Fitting a nanobody to Redoxin

This site on Redoxin poses a mixed chemical problem. A strand offers backbone groups for hydrogen bonding, while the helical surface beside it mingles oily and charged side chains. A binder has to cover the oily parts without leaving polar groups cut off from both water and partners.

Target sequence: MSNKQKIILWSKNGCSYCQDIQSYFNEQHITYSTIDVTEHDHYRNILEEKYGVRYVPVVEISRDTHVYQALLNPDIDTLRKALS

Starting nanobody: EVQLVESGGGVVQPGGSLRLSCAASGFTLSAYSMYWYRQAAGIERELIAAIFRRGGTLYVDSVKGRFTISRDNSENTMYLQMNSLRAEDTGLYYCARWVTIRGEDPGYVIAEISWGQGTLVTVSS

Folding the sequences together gives this model.
Amino acid sequence: MSNKQKIILWSKNGCSYCQDIQSYFNEQHITYSTIDVTEHDHYRNILEEKYGVRYVPVVEISRDTHVYQALLNPDIDTLRKALS
Amino acid sequence: EVQLVESGGGVVQPGGSLRLSCAASGFTLSAYSMYWYRQAAGIERELIAAIFRRGGTLYVDSVKGRFTISRDNSENTMYLQMNSLRAEDTGLYYCARWVTIRGEDPGYVIAEISWGQGTLVTVSS
């Protein structure tokens, strides 16, 4: 990976939209980290404080250490545009 | 100008304790949810603790029961008390303030993060 982007996927087990995003990242060889809320439901408090939502998927994209773009329940087309 | 200055890092042996401070200026710390992150060598910064503006706290599993986040609003300062330190706690510790900007686009959000310069914690004999 030569990409400077930092990507964080907020996900849970049994979430088909989360799985679609993971498959897209894997197919595109995109490096990402995952925050899994399945056994850490209280981590949703962070999403609520930051973005006003408690649902997943949420994708955080950072191109520098001071600014994050957050996509709330994005479809693959939205995600592809944000990453290009 | 928003500034965050961390202090209190140092070298300690396993099992030891440190108290980190995050002095804030340019804003009222109690008006915001505040966060501690750490960065080990070769790893991206990871969230470890949060204190919400309404007073609740959150810890990730790796530090829960060992670390305590708190704040003193009269000093405009946030703290991280770290007990039972382990080698894997070694790293650069940052405090952070997040500000979320919502435009008219639903589902798209910008977050601005103010960081301190970090304070180094080394856990080794």

All structures and binding outcomes here are computed predictions, not laboratory measurements. Numbering is sequential along each chain rather than by antibody convention. Each mutant is made from the running best nanobody and replaces it only if predicted to bind better.

Q: Binder I113, in CDR3, pairs with the backbone of target H66 and rests against H66 and Y68. True or false: compared with the starting design, I113V changes predicted binding very little.

A: False; predicted binding improves, and V113 is carried forward. Valine keeps the same partners, so its own contacts don't explain the gain. Elsewhere, binder Y35 now meets target K50, and binder F52 reaches target I46.

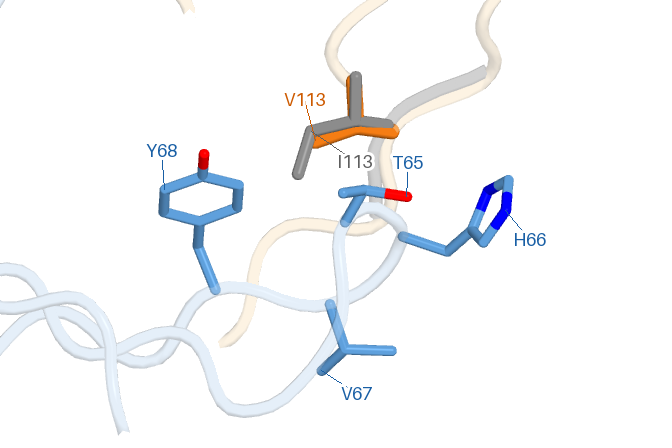
I113V with target H66 and Y68; the old side chain is gray, the new one orange and target residues blue. The close-ups each come from a single predicted structure, whose polar contacts are dashed; the text counts only contacts that most of the models share.

Q: Binder Y35 touches target K50, F52 covers target N45, I46 and E49, and W98 meets target K50 and Y68. Do Y35L, F52K and W98Y sacrifice binding strength?

A: Yes, predicted strength falls sharply. No reliable bound arrangement emerges, so the new contacts are unknown. Losing so much aromatic surface may be responsible.

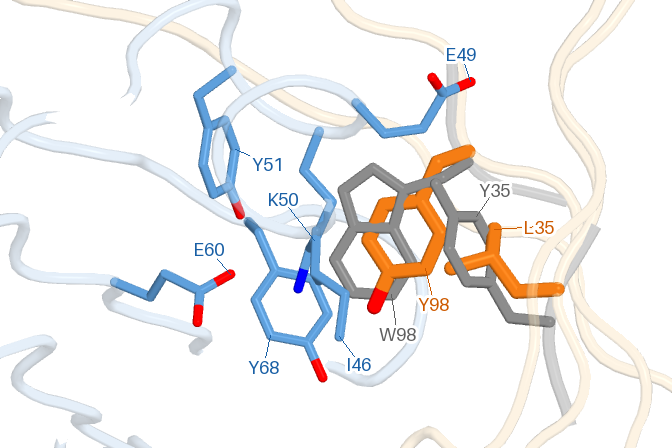
W98Y and Y35L with target I46, E49, K50 and Y68.

Q: Binder L58 touches target H42 and I46, G107 pairs with target L72's backbone, and Y108 lies on target Q69 and L71. Do L58F, G107N and Y108I make a better binder?

A: Yes, they are predicted to, and all are kept. F58 also reaches target Y43, and binder Y59 gains a backbone hydrogen bond to target H42. N107 and I108 keep the old partners. Fuller helix coverage may help, though no substitution is isolated.

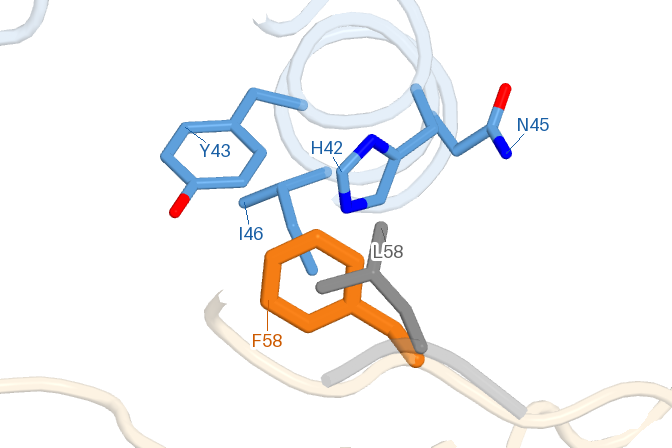
L58F with target H42, Y43, N45 and I46.

Q: Binder S33 hydrogen-bonds to target E49, W98 touches target K50 and Y68, and D105 has no consistent target partner. Claim: the S33A, W98I, D105N mutant beats the running best. Agree or disagree?

A: Agree, it is predicted to bind better and becomes the running best. A33 touches target E49 without the bond, I98 retains target Y68, and N105 stays unengaged. Binder E44 forms a salt bridge with target K6, and binder A111 settles against target Y68. Smaller side chains may allow a closer fit.

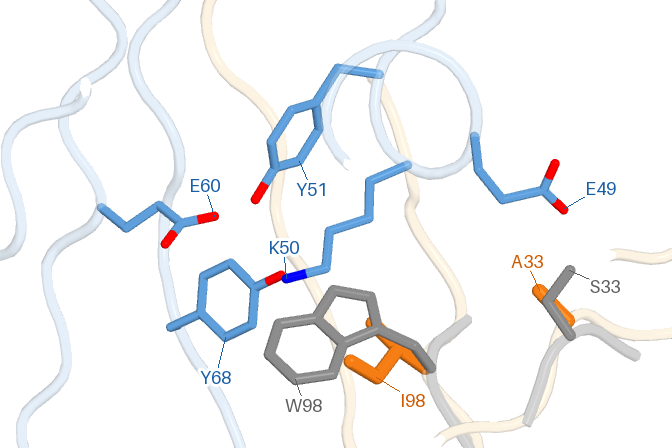
W98I and S33A with target E49, K50 and Y68.

Q: Binder A111 nestles against target Y68 and pairs with its backbone. True or false: A111R changes predicted binding very little.

A: False; predicted binding deteriorates greatly. Arginine adds a hydrogen bond to target K50's backbone, but binder T100 and R102 lose theirs to the backbone of target K50 and Y51. The long side chain probably displaces its neighbors.

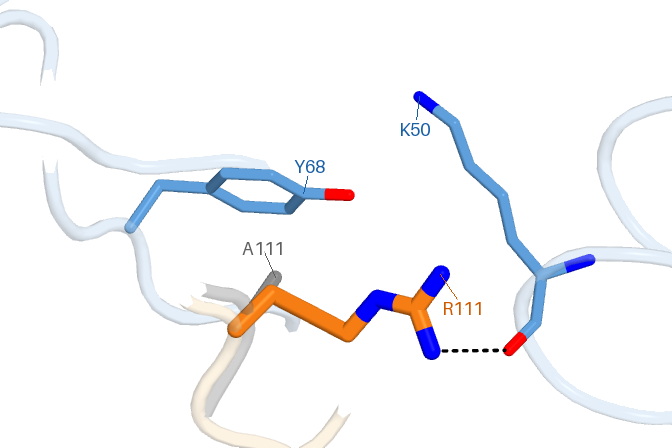
A111R with target K50 and Y68.

Q: Binder N107 bonds backbone to backbone with target L72. Does N107F sacrifice binding strength?

A: No, predicted strength is preserved, though without a gain N107 stays. Phenylalanine keeps the bond and leans on target L72, contact that apparently adds little.

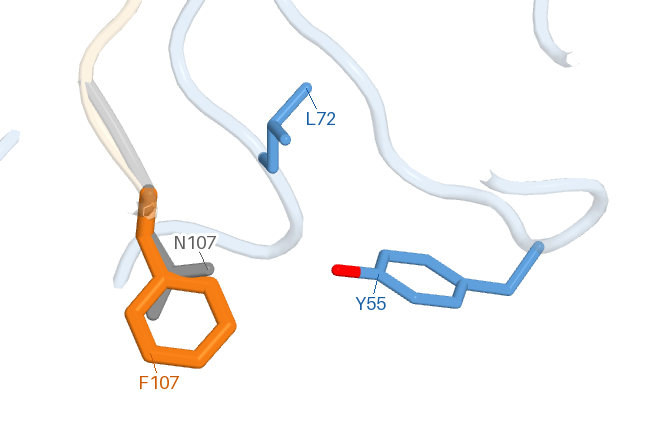
N107F with target Y55 and L72.

Q: Binder Y35 touches target K50, Y59's backbone bonds to target H42, and I98 touches target Y68. Do Y35F, Y59R and I98L make a better binder?

A: No, predicted binding is about the same. F35 and L98 both touch target K50, while R59 only grazes target H42 and binder T100 loses its hold on target K50 and Y51. Gains and losses may cancel.

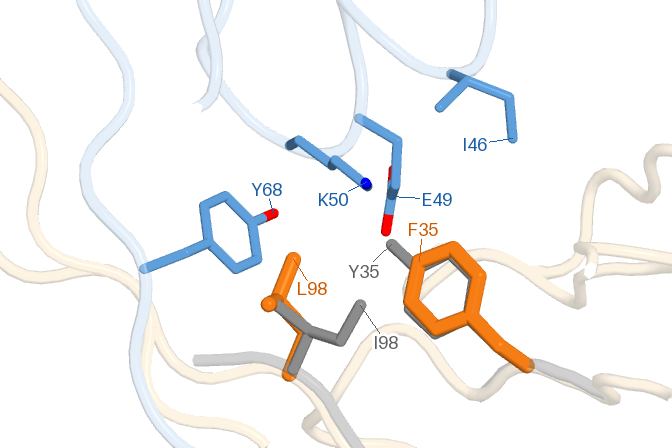
Y35F and I98L with target K50 and Y68.

Q: Binder F58 covers target H42, Y43 and I46. Claim: the F58W mutant binds better than the running best. Agree or disagree?

A: Disagree; it is predicted to be about equal. Tryptophan adds a hydrogen bond to target H42's backbone, but binder V60 loses target Y43. Phenylalanine seems large enough already.

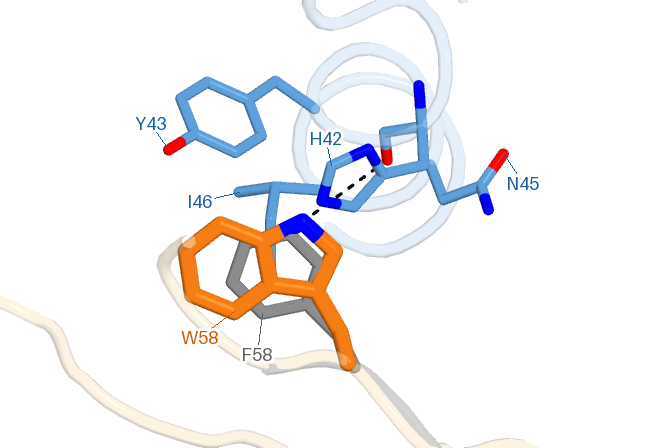
F58W with target H42, Y43 and I46.

Q: Binder I98 touches target Y68, P106 grazes target L72, and N107 pairs with that leucine's backbone. True or false: I98N, P106N and N107Y change predicted binding very little.

A: False; predicted binding deteriorates. N98 hydrogen-bonds to target Y68, and Y107 rests on target L72, which binder V109 no longer touches. Stripping water from asparagine or losing proline's rigidity could outweigh the new bond.

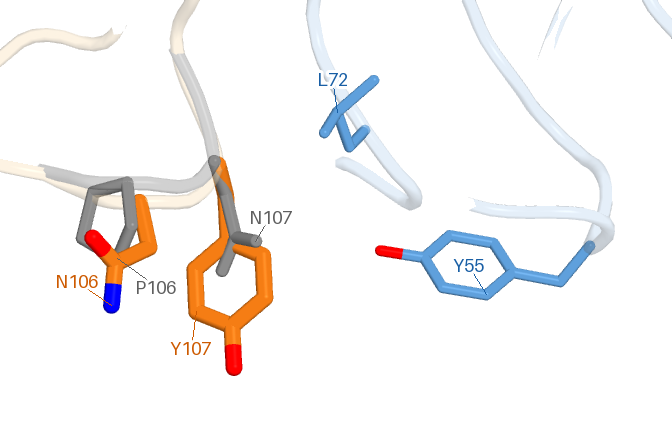
N107Y and P106N with target Y55 and L72.

Q: Binder T100 bonds to target K50's backbone and touches target Y51, N107 pairs with target L72, and I108 meets target Q69 and L71. Do T100Y, N107V and I108Y sacrifice binding strength?

A: Yes, much predicted strength is lost. Y100 touches target K50 and Y51 without the hydrogen bond, and the salt bridge to target K6 disappears. V107 and Y108 keep their partners. Bulk at 100 is a plausible cause, since an earlier mutant loses that hydrogen bond without a net cost.

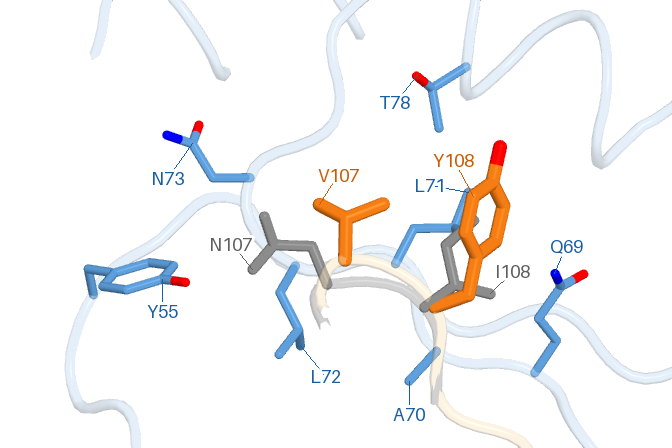
N107V and I108Y with target Q69, L71 and L72.

Q: Binder I98 touches target Y68, V109 meets target Y51 and L72 while pairing with target A70, and I110 touches target Q69. Do I98W, V109Y and I110W make a better binder?

A: No, the prediction is a much worse one. The rings keep those partners and add target K50 and V67, but binder R102, A111 and W115 all lose contacts. Their combined bulk may push CDR3 out of position.

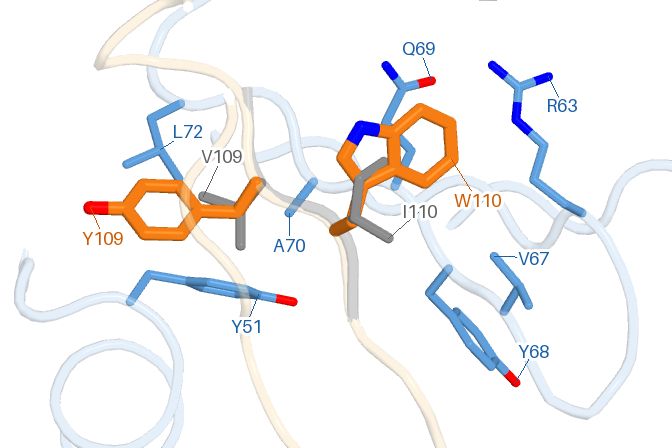
V109Y and I110W with target Y51, V67, Q69 and L72.

Q: Binder V113 pairs with target H66's backbone and touches target H66 and Y68. Claim: the V113I mutant beats the running best. Agree or disagree?

A: Disagree; predicted binding is about equal, and V113 stays. The contacts are unchanged. Valine's earlier advantage may depend on the surrounding sequence.

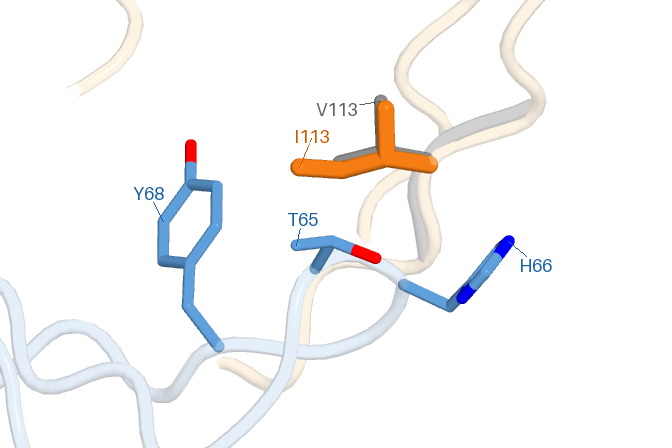
V113I with target T65, H66 and Y68.

Q: Binder Y35 touches target K50, F52 covers target N45, I46 and E49, and N107 pairs with target L72. True or false: Y35F, F52P and N107P change predicted binding very little.

A: False; predicted binding deteriorates badly. F35 and P107 keep their partners, but P52 reaches only target E49, and binder F58 and V60 lose target H42 and Y43. Proline at 52 may both uncover the helix and distort CDR2.

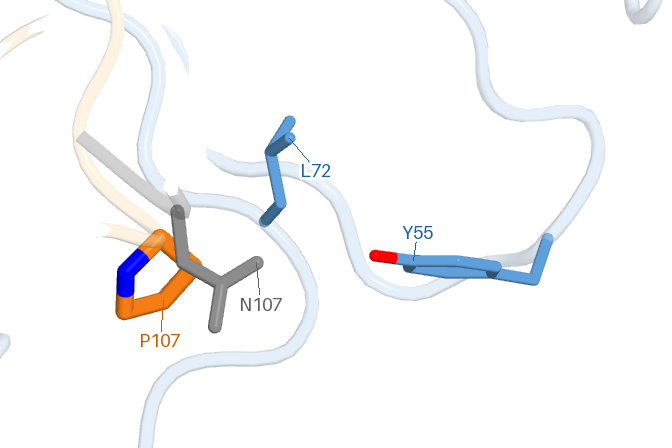
N107P with target Y55 and L72.

Q: Binder L29, in CDR1, makes no lasting contact with the target. Does L29I sacrifice binding strength?

A: No, predicted strength is preserved. Isoleucine also stays out of the interface, which likely explains the tie.

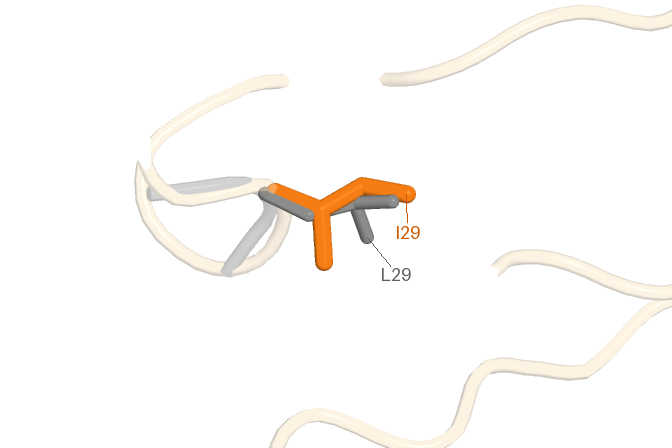
L29I, with no target residue close enough to draw.

Q: Binder A33 touches target E49, F52 spans target N45, I46 and E49, and V109 engages target Y51, A70 and L72. Do A33H, F52N and V109M make a better binder?

A: No, a far worse one is predicted. H33 and N52 hydrogen-bond to target E49, and M109 keeps its partners, but N52 misses target N45 and I46. New polar bonds seem a poor trade for the ring's coverage.

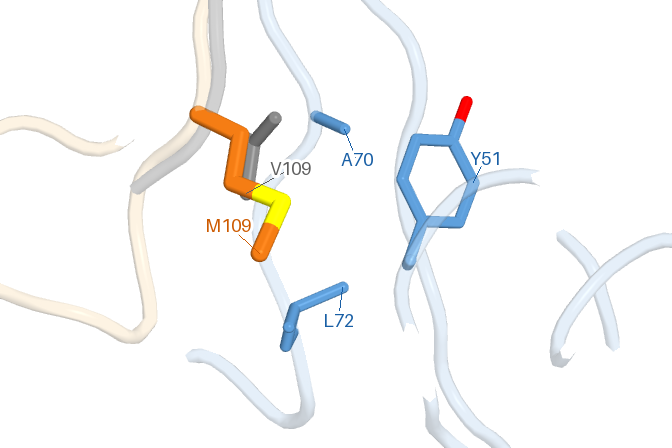
V109M with target Y51, A70 and L72.

Q: Binder A33 touches target E49, F52 covers target N45, I46 and E49, and I110 meets target Q69. Claim: the A33E, F52W, I110F mutant beats the running best. Agree or disagree?

A: Disagree; it is predicted to bind worse. E33 puts a negative charge beside target E49, W52 loses target N45, and F110 keeps target Q69. Repulsion probably contributes, perhaps alongside a poorer fit.

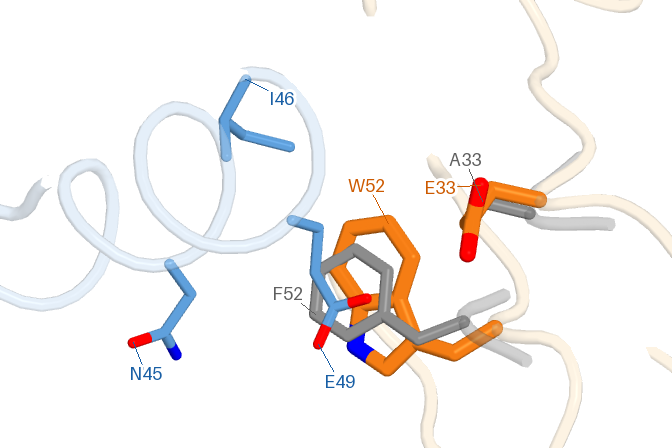
F52W and A33E with target N45, I46 and E49.

Q: Binder N107 holds target L72 through its backbone. True or false: N107D changes predicted binding very little.

A: True, so N107 stays. Aspartate keeps the bond, which appears indifferent to the side chain.

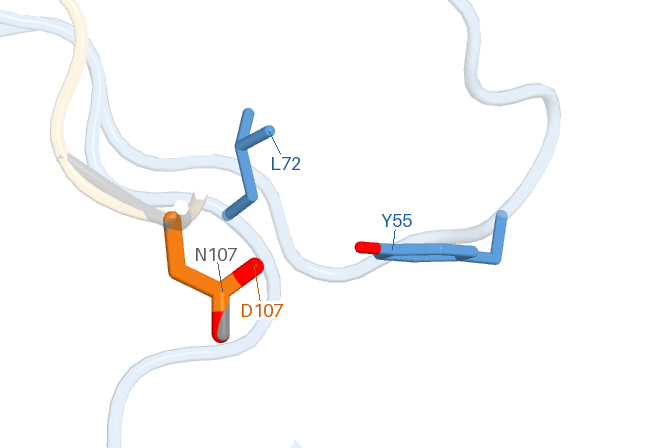
N107D with target Y55 and L72.

The overall best design carries S33A, L58F, W98I, D105N, G107N, Y108I and I113V, and is predicted to bind far better than the start.

Final sequence: EVQLVESGGGVVQPGGSLRLSCAASGFTLSAYAMYWYRQAAGIERELIAAIFRRGGTFYVDSVKGRFTISRDNSENTMYLQMNSLRAEDTGLYYCARIVTIRGENPNIVIAEVSWGQGTLVTVSS

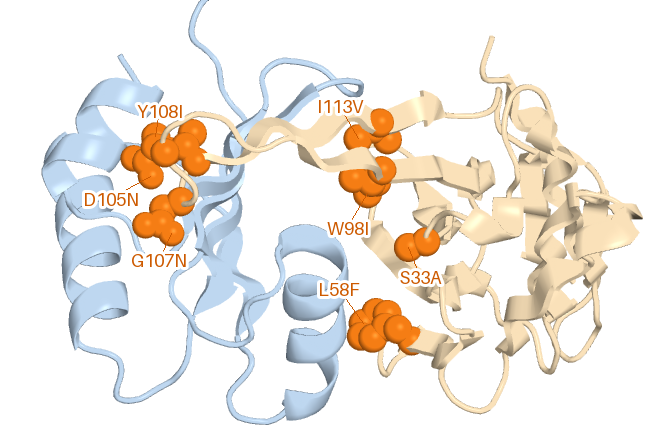
The final complex, with the target pale blue, the binder pale orange and side chains that differ from the start as orange spheres.

So what does Redoxin want? Along its strand, the predictions favor a CDR3 whose positions 107, 109, 111 and 113 pair with the backbone of target L72, A70, Y68 and H66. Compact nonpolar side chains suit this region: alanine at binder 111, valine at 109, and isoleucine or similar at 98, 108, 110 and 113. Position 107 accepts polar, acidic or aromatic residues.

On the helical side, the predictions favor phenylalanine at binder 52 and an aromatic ring at 58, around target I46. Every mutant that replaces F52 fares worse, though always alongside other substitutions. Binder R53 and E44 supply opposite charges for target E49 and K6, while binder T100 and R102 bond to the backbone of target K50 and Y51. The predictions argue against arginine at binder 111 and, less directly, against an acid at 33, bulk at 100 or several large rings crowded into CDR3. An extra hydrogen bond is no assurance of a gain if the surrounding fit suffers.